Client: The target is a C-type lysozyme inhibitor domain-containing protein from Rhodobacterales: MQKTLTLTLTLATLISTATVAVADRAMVSDHGVVYSETAFDSGSRLVRANETITLTDRCTAKIDGKGNGSWRWNAGGTEVTVGTYAVRFDDVPLISMMACAS

The starting binder is a nanobody: QVQLVESGGGLVQAGGSLRLSCAASGRTFLINSMGWFRQAPGKEREIVGAISFPLGKTYYADSVRGRVTISRDYAQNTVYLQMNSLKPEDTAVYYCAASPSGRIKYFLNEARILYWGQGTQVTVSS

Where does it sit?

Consultant: Every structure and outcome here is computed, and none is measured. Numbering is sequential along each chain, not by an antibody scheme. The nanobody's CDR1 loop meets target Asp24 and Ala39, while CDR2 rests on the hydrophobic target residues Trp73, Val92 and Met97. CDR3 makes polar contacts with target Arg25, Ala75, Asp90 and Asp91.

Client: Imagine a first trial that changes only G102A, in CDR3. How would affinity compare?

Consultant: It is predicted to be higher. Ala102 keeps glycine's backbone hydrogen bond to target Asp91 and adds a methyl against target Val92, probably filling a small gap. Binder Asn32 also gains a hydrogen bond to the Val92 backbone. This becomes the running best.

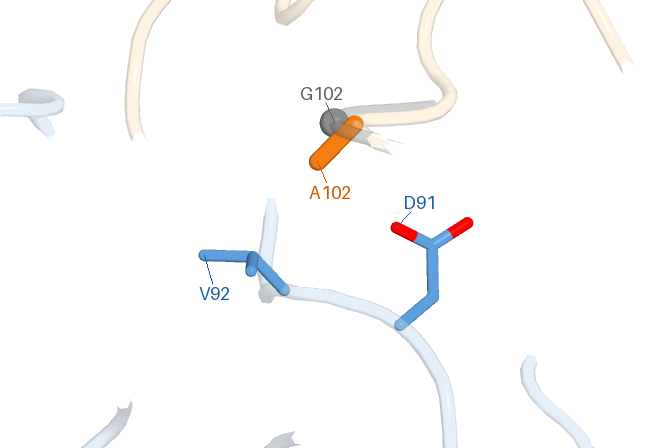
G102A beside target Asp91 and Val92, with the old side chain gray, the new one orange and target residues blue. Each close-up shows one of several predicted models, with close polar atoms joined by dashes; only those that persist from model to model count as bonds in the text.

Client: Does S101A, next door, improve complementarity?

Consultant: No, predicted binding worsens, so serine stays. Its hydrogen bond to target Asp91 disappears, and alanine, lacking the hydroxyl, only grazes Asp91 and Arg25. Binder Tyr106 gains a hydrogen bond to target Asp90, but binder Asn32 loses its bond to target Val92.

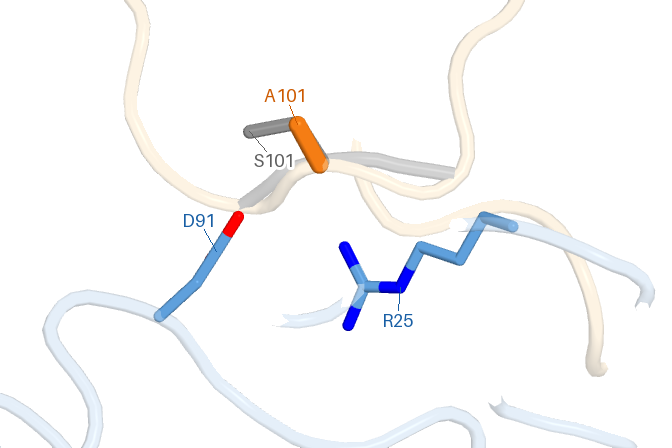
S101A with target Arg25 and Asp91.

Client: Should N32D, in CDR1, count as a gain-of-binding substitution?

Consultant: No, it is predicted to lose a great deal of binding and is dropped. Asn32 hydrogen-bonds to the backbone of target Val92 and Pro93. Aspartate cannot donate such bonds, which may be the cause, but the variant cannot be placed reliably enough to read its contacts.

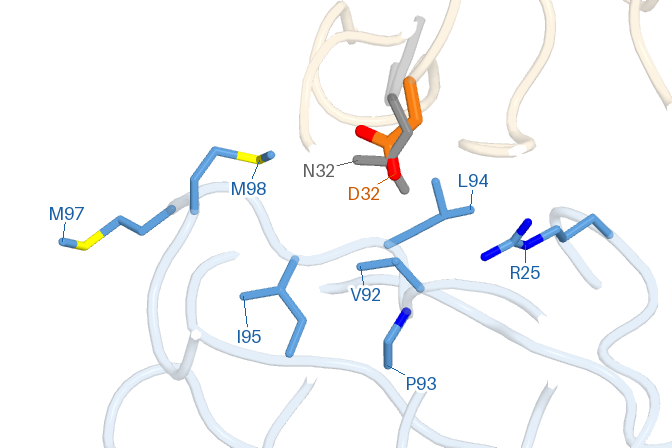
N32D among target residues including Val92, Pro93 and Leu94.

Client: In which direction does P100F, in CDR3, push binding?

Consultant: Downward, in the prediction. Pro100 lies against target Arg25 and Leu94 and makes a backbone hydrogen bond to Arg25. Phenylalanine touches both and reaches target Asp24, but loses that bond, apparently a poor trade. The running best stands.

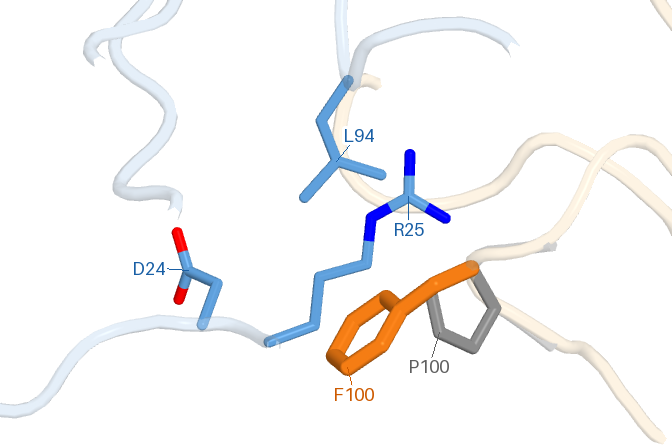
P100F with target Asp24, Arg25 and Leu94.

Client: What verdict would you give F29H, in CDR1?

Consultant: Neutral; predicted binding is about flat, and Phe29 stays. It rests against target Ala39, Phe40 and Asp41, whereas the more polar histidine merely brushes Ala39 and Leu94. The contacts don't explain why that costs so little.

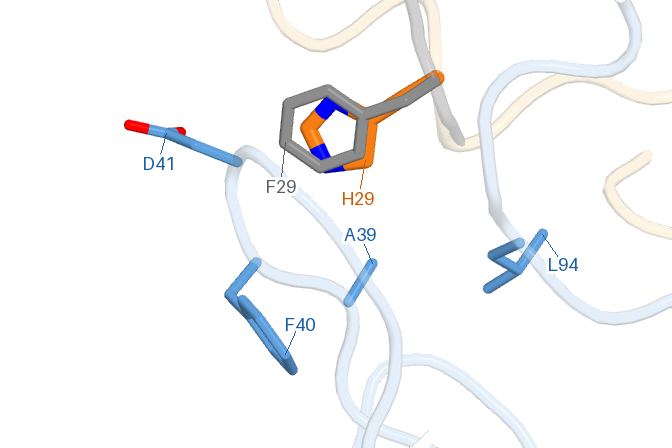
F29H with target Ala39, Phe40, Asp41 and Leu94.

Client: Is Y106L, in CDR3, an improvement over the running best?

Consultant: No, it is predicted to be on par and isn't kept. Tyr106 only skims target Asp90 and Asp91 in the running best, and leucine makes no lasting contact, so there seems little to lose.

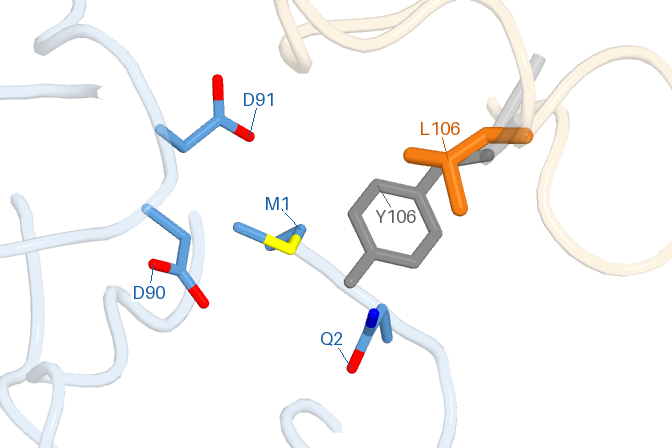
Y106L with target residues including Asp90 and Asp91.

Client: Suppose the only change is P54L, in CDR2. How would affinity compare?

Consultant: It is predicted to be far lower, so proline stays. Pro54 nestles against target Trp73, Val92 and Met97. Leucine touches Val92 and Met98 instead, and binder Asn32 loses its bonds to target Val92 and Pro93. The larger side chain may unseat the neighbouring loop.

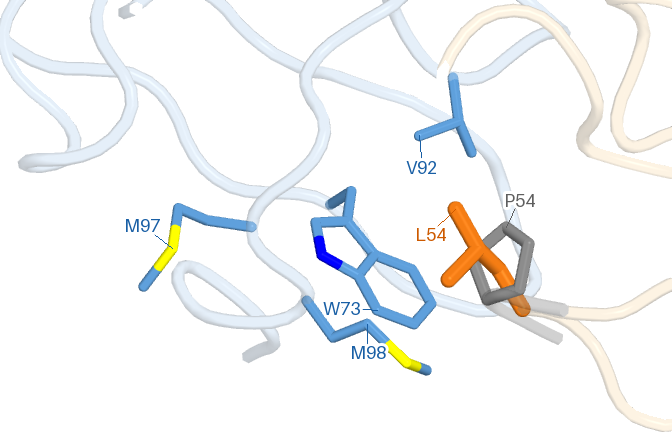
P54L with target Trp73, Val92, Met97 and Met98.

Client: Does A102F, in CDR3, improve the fit?

Consultant: No, modelled binding worsens, and alanine stays. Phenylalanine reaches beyond target Val92 to Trp73 and Met97 but gives up the backbone bond to Asp91. The binder shifts, gaining some contacts while its Arg27 loses target Asp24 and Ala39, and its Phe29 also leaves Ala39. The ring probably needs too much room.

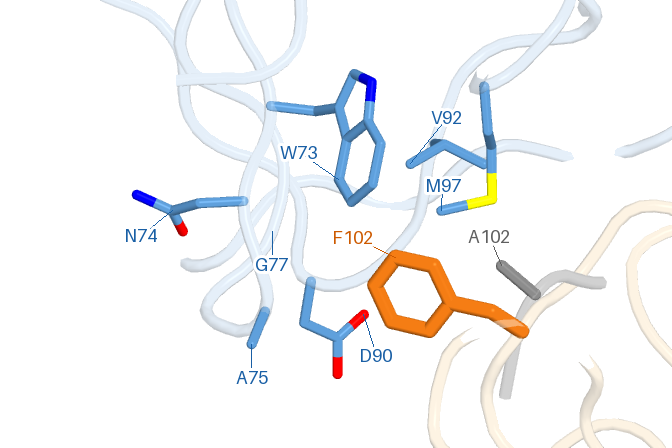
A102F with target residues including Trp73, Val92 and Met97.

Client: Is P54N, in CDR2, a gain-of-binding variant?

Consultant: No, it is expected to lose binding and is set aside. Asparagine keeps proline's contacts with target Trp73 and Val92 but loses Met97. Taken with leucine, this suggests the patch prefers something both compact and nonpolar.

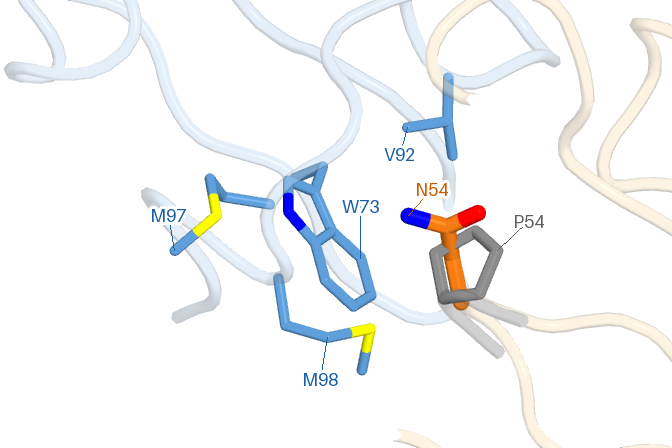
P54N with target Trp73, Val92, Met97 and Met98.

Client: Which way does R27L, in CDR1, move binding?

Consultant: Sharply downward, by prediction, so arginine stays. Arg27 forms a salt bridge with target Asp24 and a hydrogen bond to the backbone of target Ala39. Leucine, shorter and uncharged, holds no stable contact, which likely explains the drop.

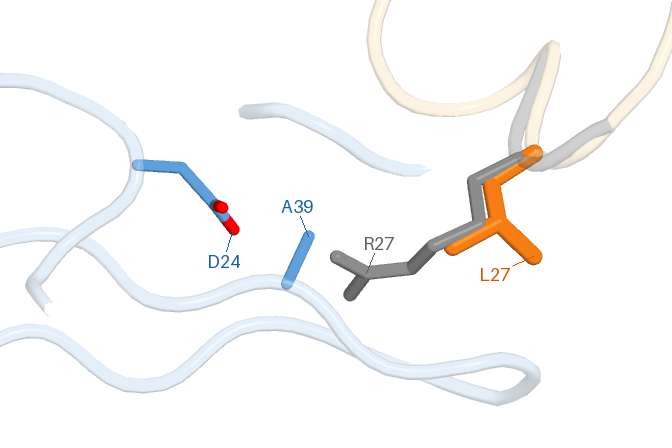
R27L with target Asp24 and Ala39.

Client: What is the verdict on F53I, in CDR2?

Consultant: Favourable; predicted binding goes up, and F53I joins G102A in the running best. Phe53 leans on target Met97, while the smaller isoleucine scarcely reaches Met98, and binder Arg27 loses its salt bridge to target Asp24. These contacts don't account for the gain.

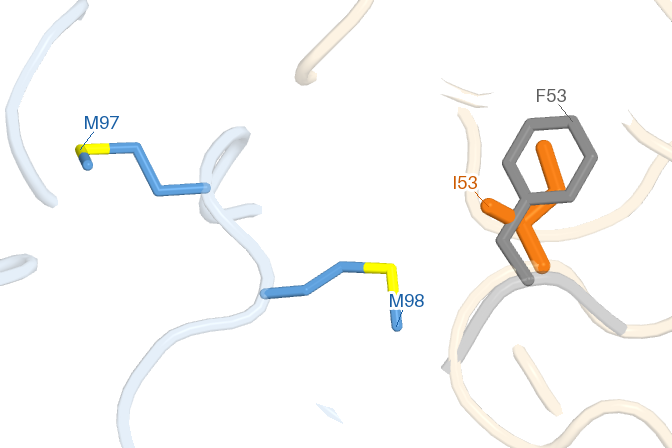
F53I with target Met97 and Met98.

Client: With Ile53 in place, is S101A an improvement?

Consultant: No, it is a large predicted step backward, and serine stays. Again the hydrogen bond to target Asp91 gives way to glancing contact with Asp91 and Arg25. Contacts elsewhere come and go, but the missing hydroxyl is common to both trials and is the likely cause.

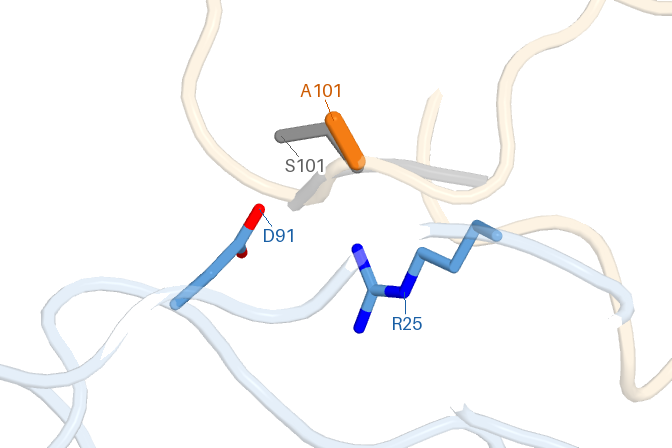
S101A beside target Arg25 and Asp91.

Client: Picture the running best with only N32F, in CDR1. How would affinity compare?

Consultant: Computed affinity is far lower, so asparagine stays. Its bonds to the backbone of target Val92 and Pro93 vanish, and phenylalanine finds no consistent contact. Nearby, binder Phe29 loses target Phe40 and Asp41. As with aspartate, the absent hydrogen-bond donor probably matters.

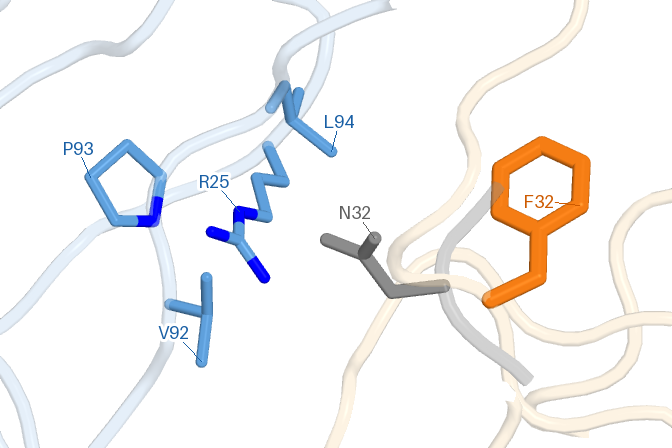
N32F with target Arg25, Val92, Pro93 and Leu94.

Client: Does A102L, in CDR3, improve complementarity?

Consultant: No, predicted binding worsens greatly, and alanine stays. Leucine preserves the backbone bond to target Asp91 and the contact with Val92. Yet despite new packing elsewhere, binder Arg27 loses target Ala39, and binder Phe29 loses target Phe40 and Asp41. As with phenylalanine, bulk here seems to disturb CDR1.

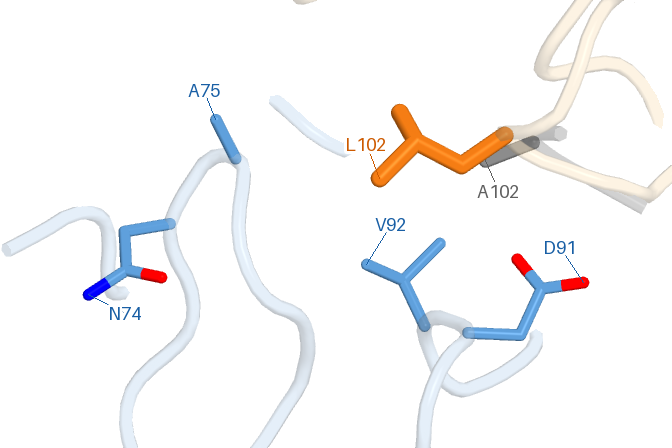
A102L with target Asn74, Ala75, Asp91 and Val92.

Client: Should P100D, in CDR3, be considered a gain-of-binding substitution?

Consultant: Yes, it is predicted to gain binding and enters the running best. Like proline, and unlike phenylalanine, aspartate both touches target Arg25 and makes the backbone hydrogen bond to it. Its negative charge may complement the arginine, though no salt bridge appears.

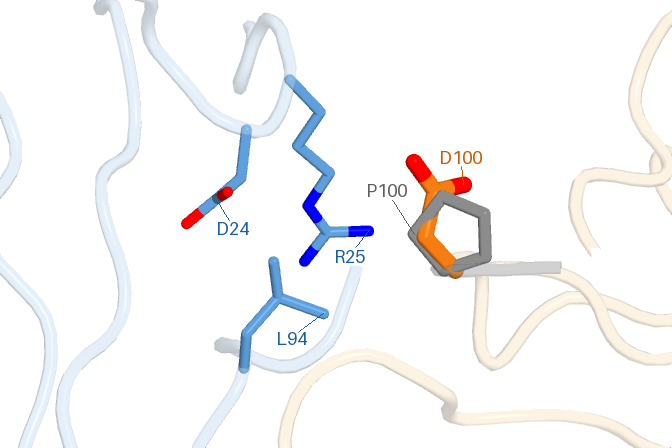
P100D with target Asp24, Arg25 and Leu94.

Client: In which direction does F29V, in CDR1, push binding?

Consultant: Nowhere much; predicted binding stays put, and so does Phe29. The ring now touches target Ala39, Phe40, Asp41, Ile95 and Ser96. The smaller valine trades Phe40 and Asp41 for Leu94, and binder Arg27 regains its salt bridge with target Asp24. The changes may cancel.

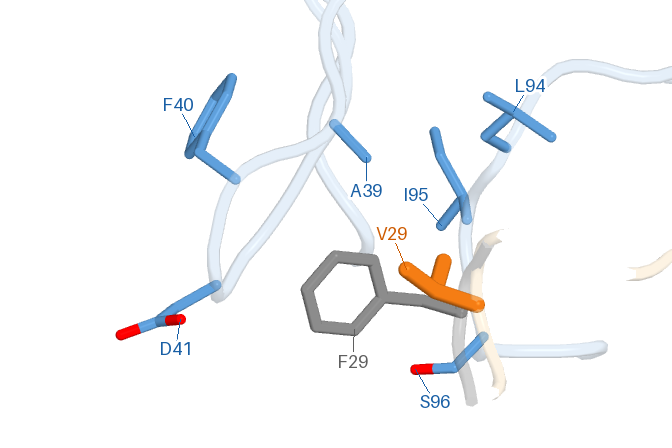
F29V with target Ala39, Phe40, Asp41, Leu94, Ile95 and Ser96.

Client: Which design is best overall?

Consultant: The one carrying F53I, P100D and G102A, predicted to bind far better than the start, with a confidently modelled interface: QVQLVESGGGLVQAGGSLRLSCAASGRTFLINSMGWFRQAPGKEREIVGAISIPLGKTYYADSVRGRVTISRDYAQNTVYLQMNSLKPEDTAVYYCAASDSARIKYFLNEARILYWGQGTQVTVSS

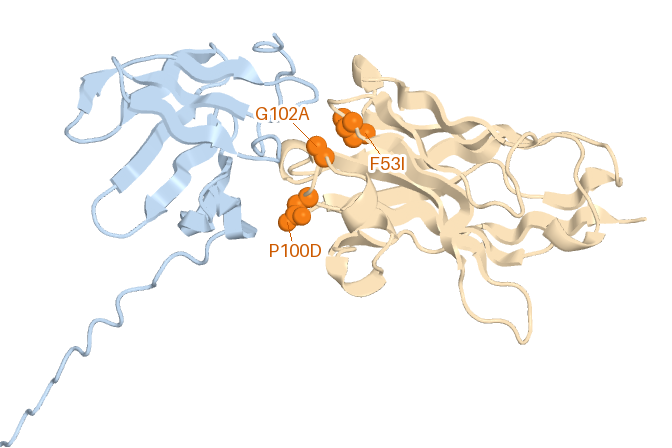
The whole final complex, with the target pale blue, the binder pale orange and the side chains changed from the start as orange spheres.

Client: What does this target want from a binder?

Consultant: The predictions favor well-placed hydrogen bonds around snug, compact packing. On the polar side, that means binder Asn32 for the target's Val92 and Pro93 backbone, Ser101 for target Asp91, and Arg27 for the target's Ala39 backbone. Binder Arg103 also forms a salt bridge with target Asp90, though no trial tests it.

For packing, they favor binder Pro54 against target Trp73 and Val92, and just a methyl at binder position 102. They also favor binder Asp100 beside target Arg25, and Ile53 for reasons the contacts leave unclear. Binder positions 29 and 106 tolerate the substitutions tried. The things to avoid are bulk at 102, phenylalanine at 100, a larger or polar residue at 54, and removing the hydrogen-bond donors at 27, 32 and 101.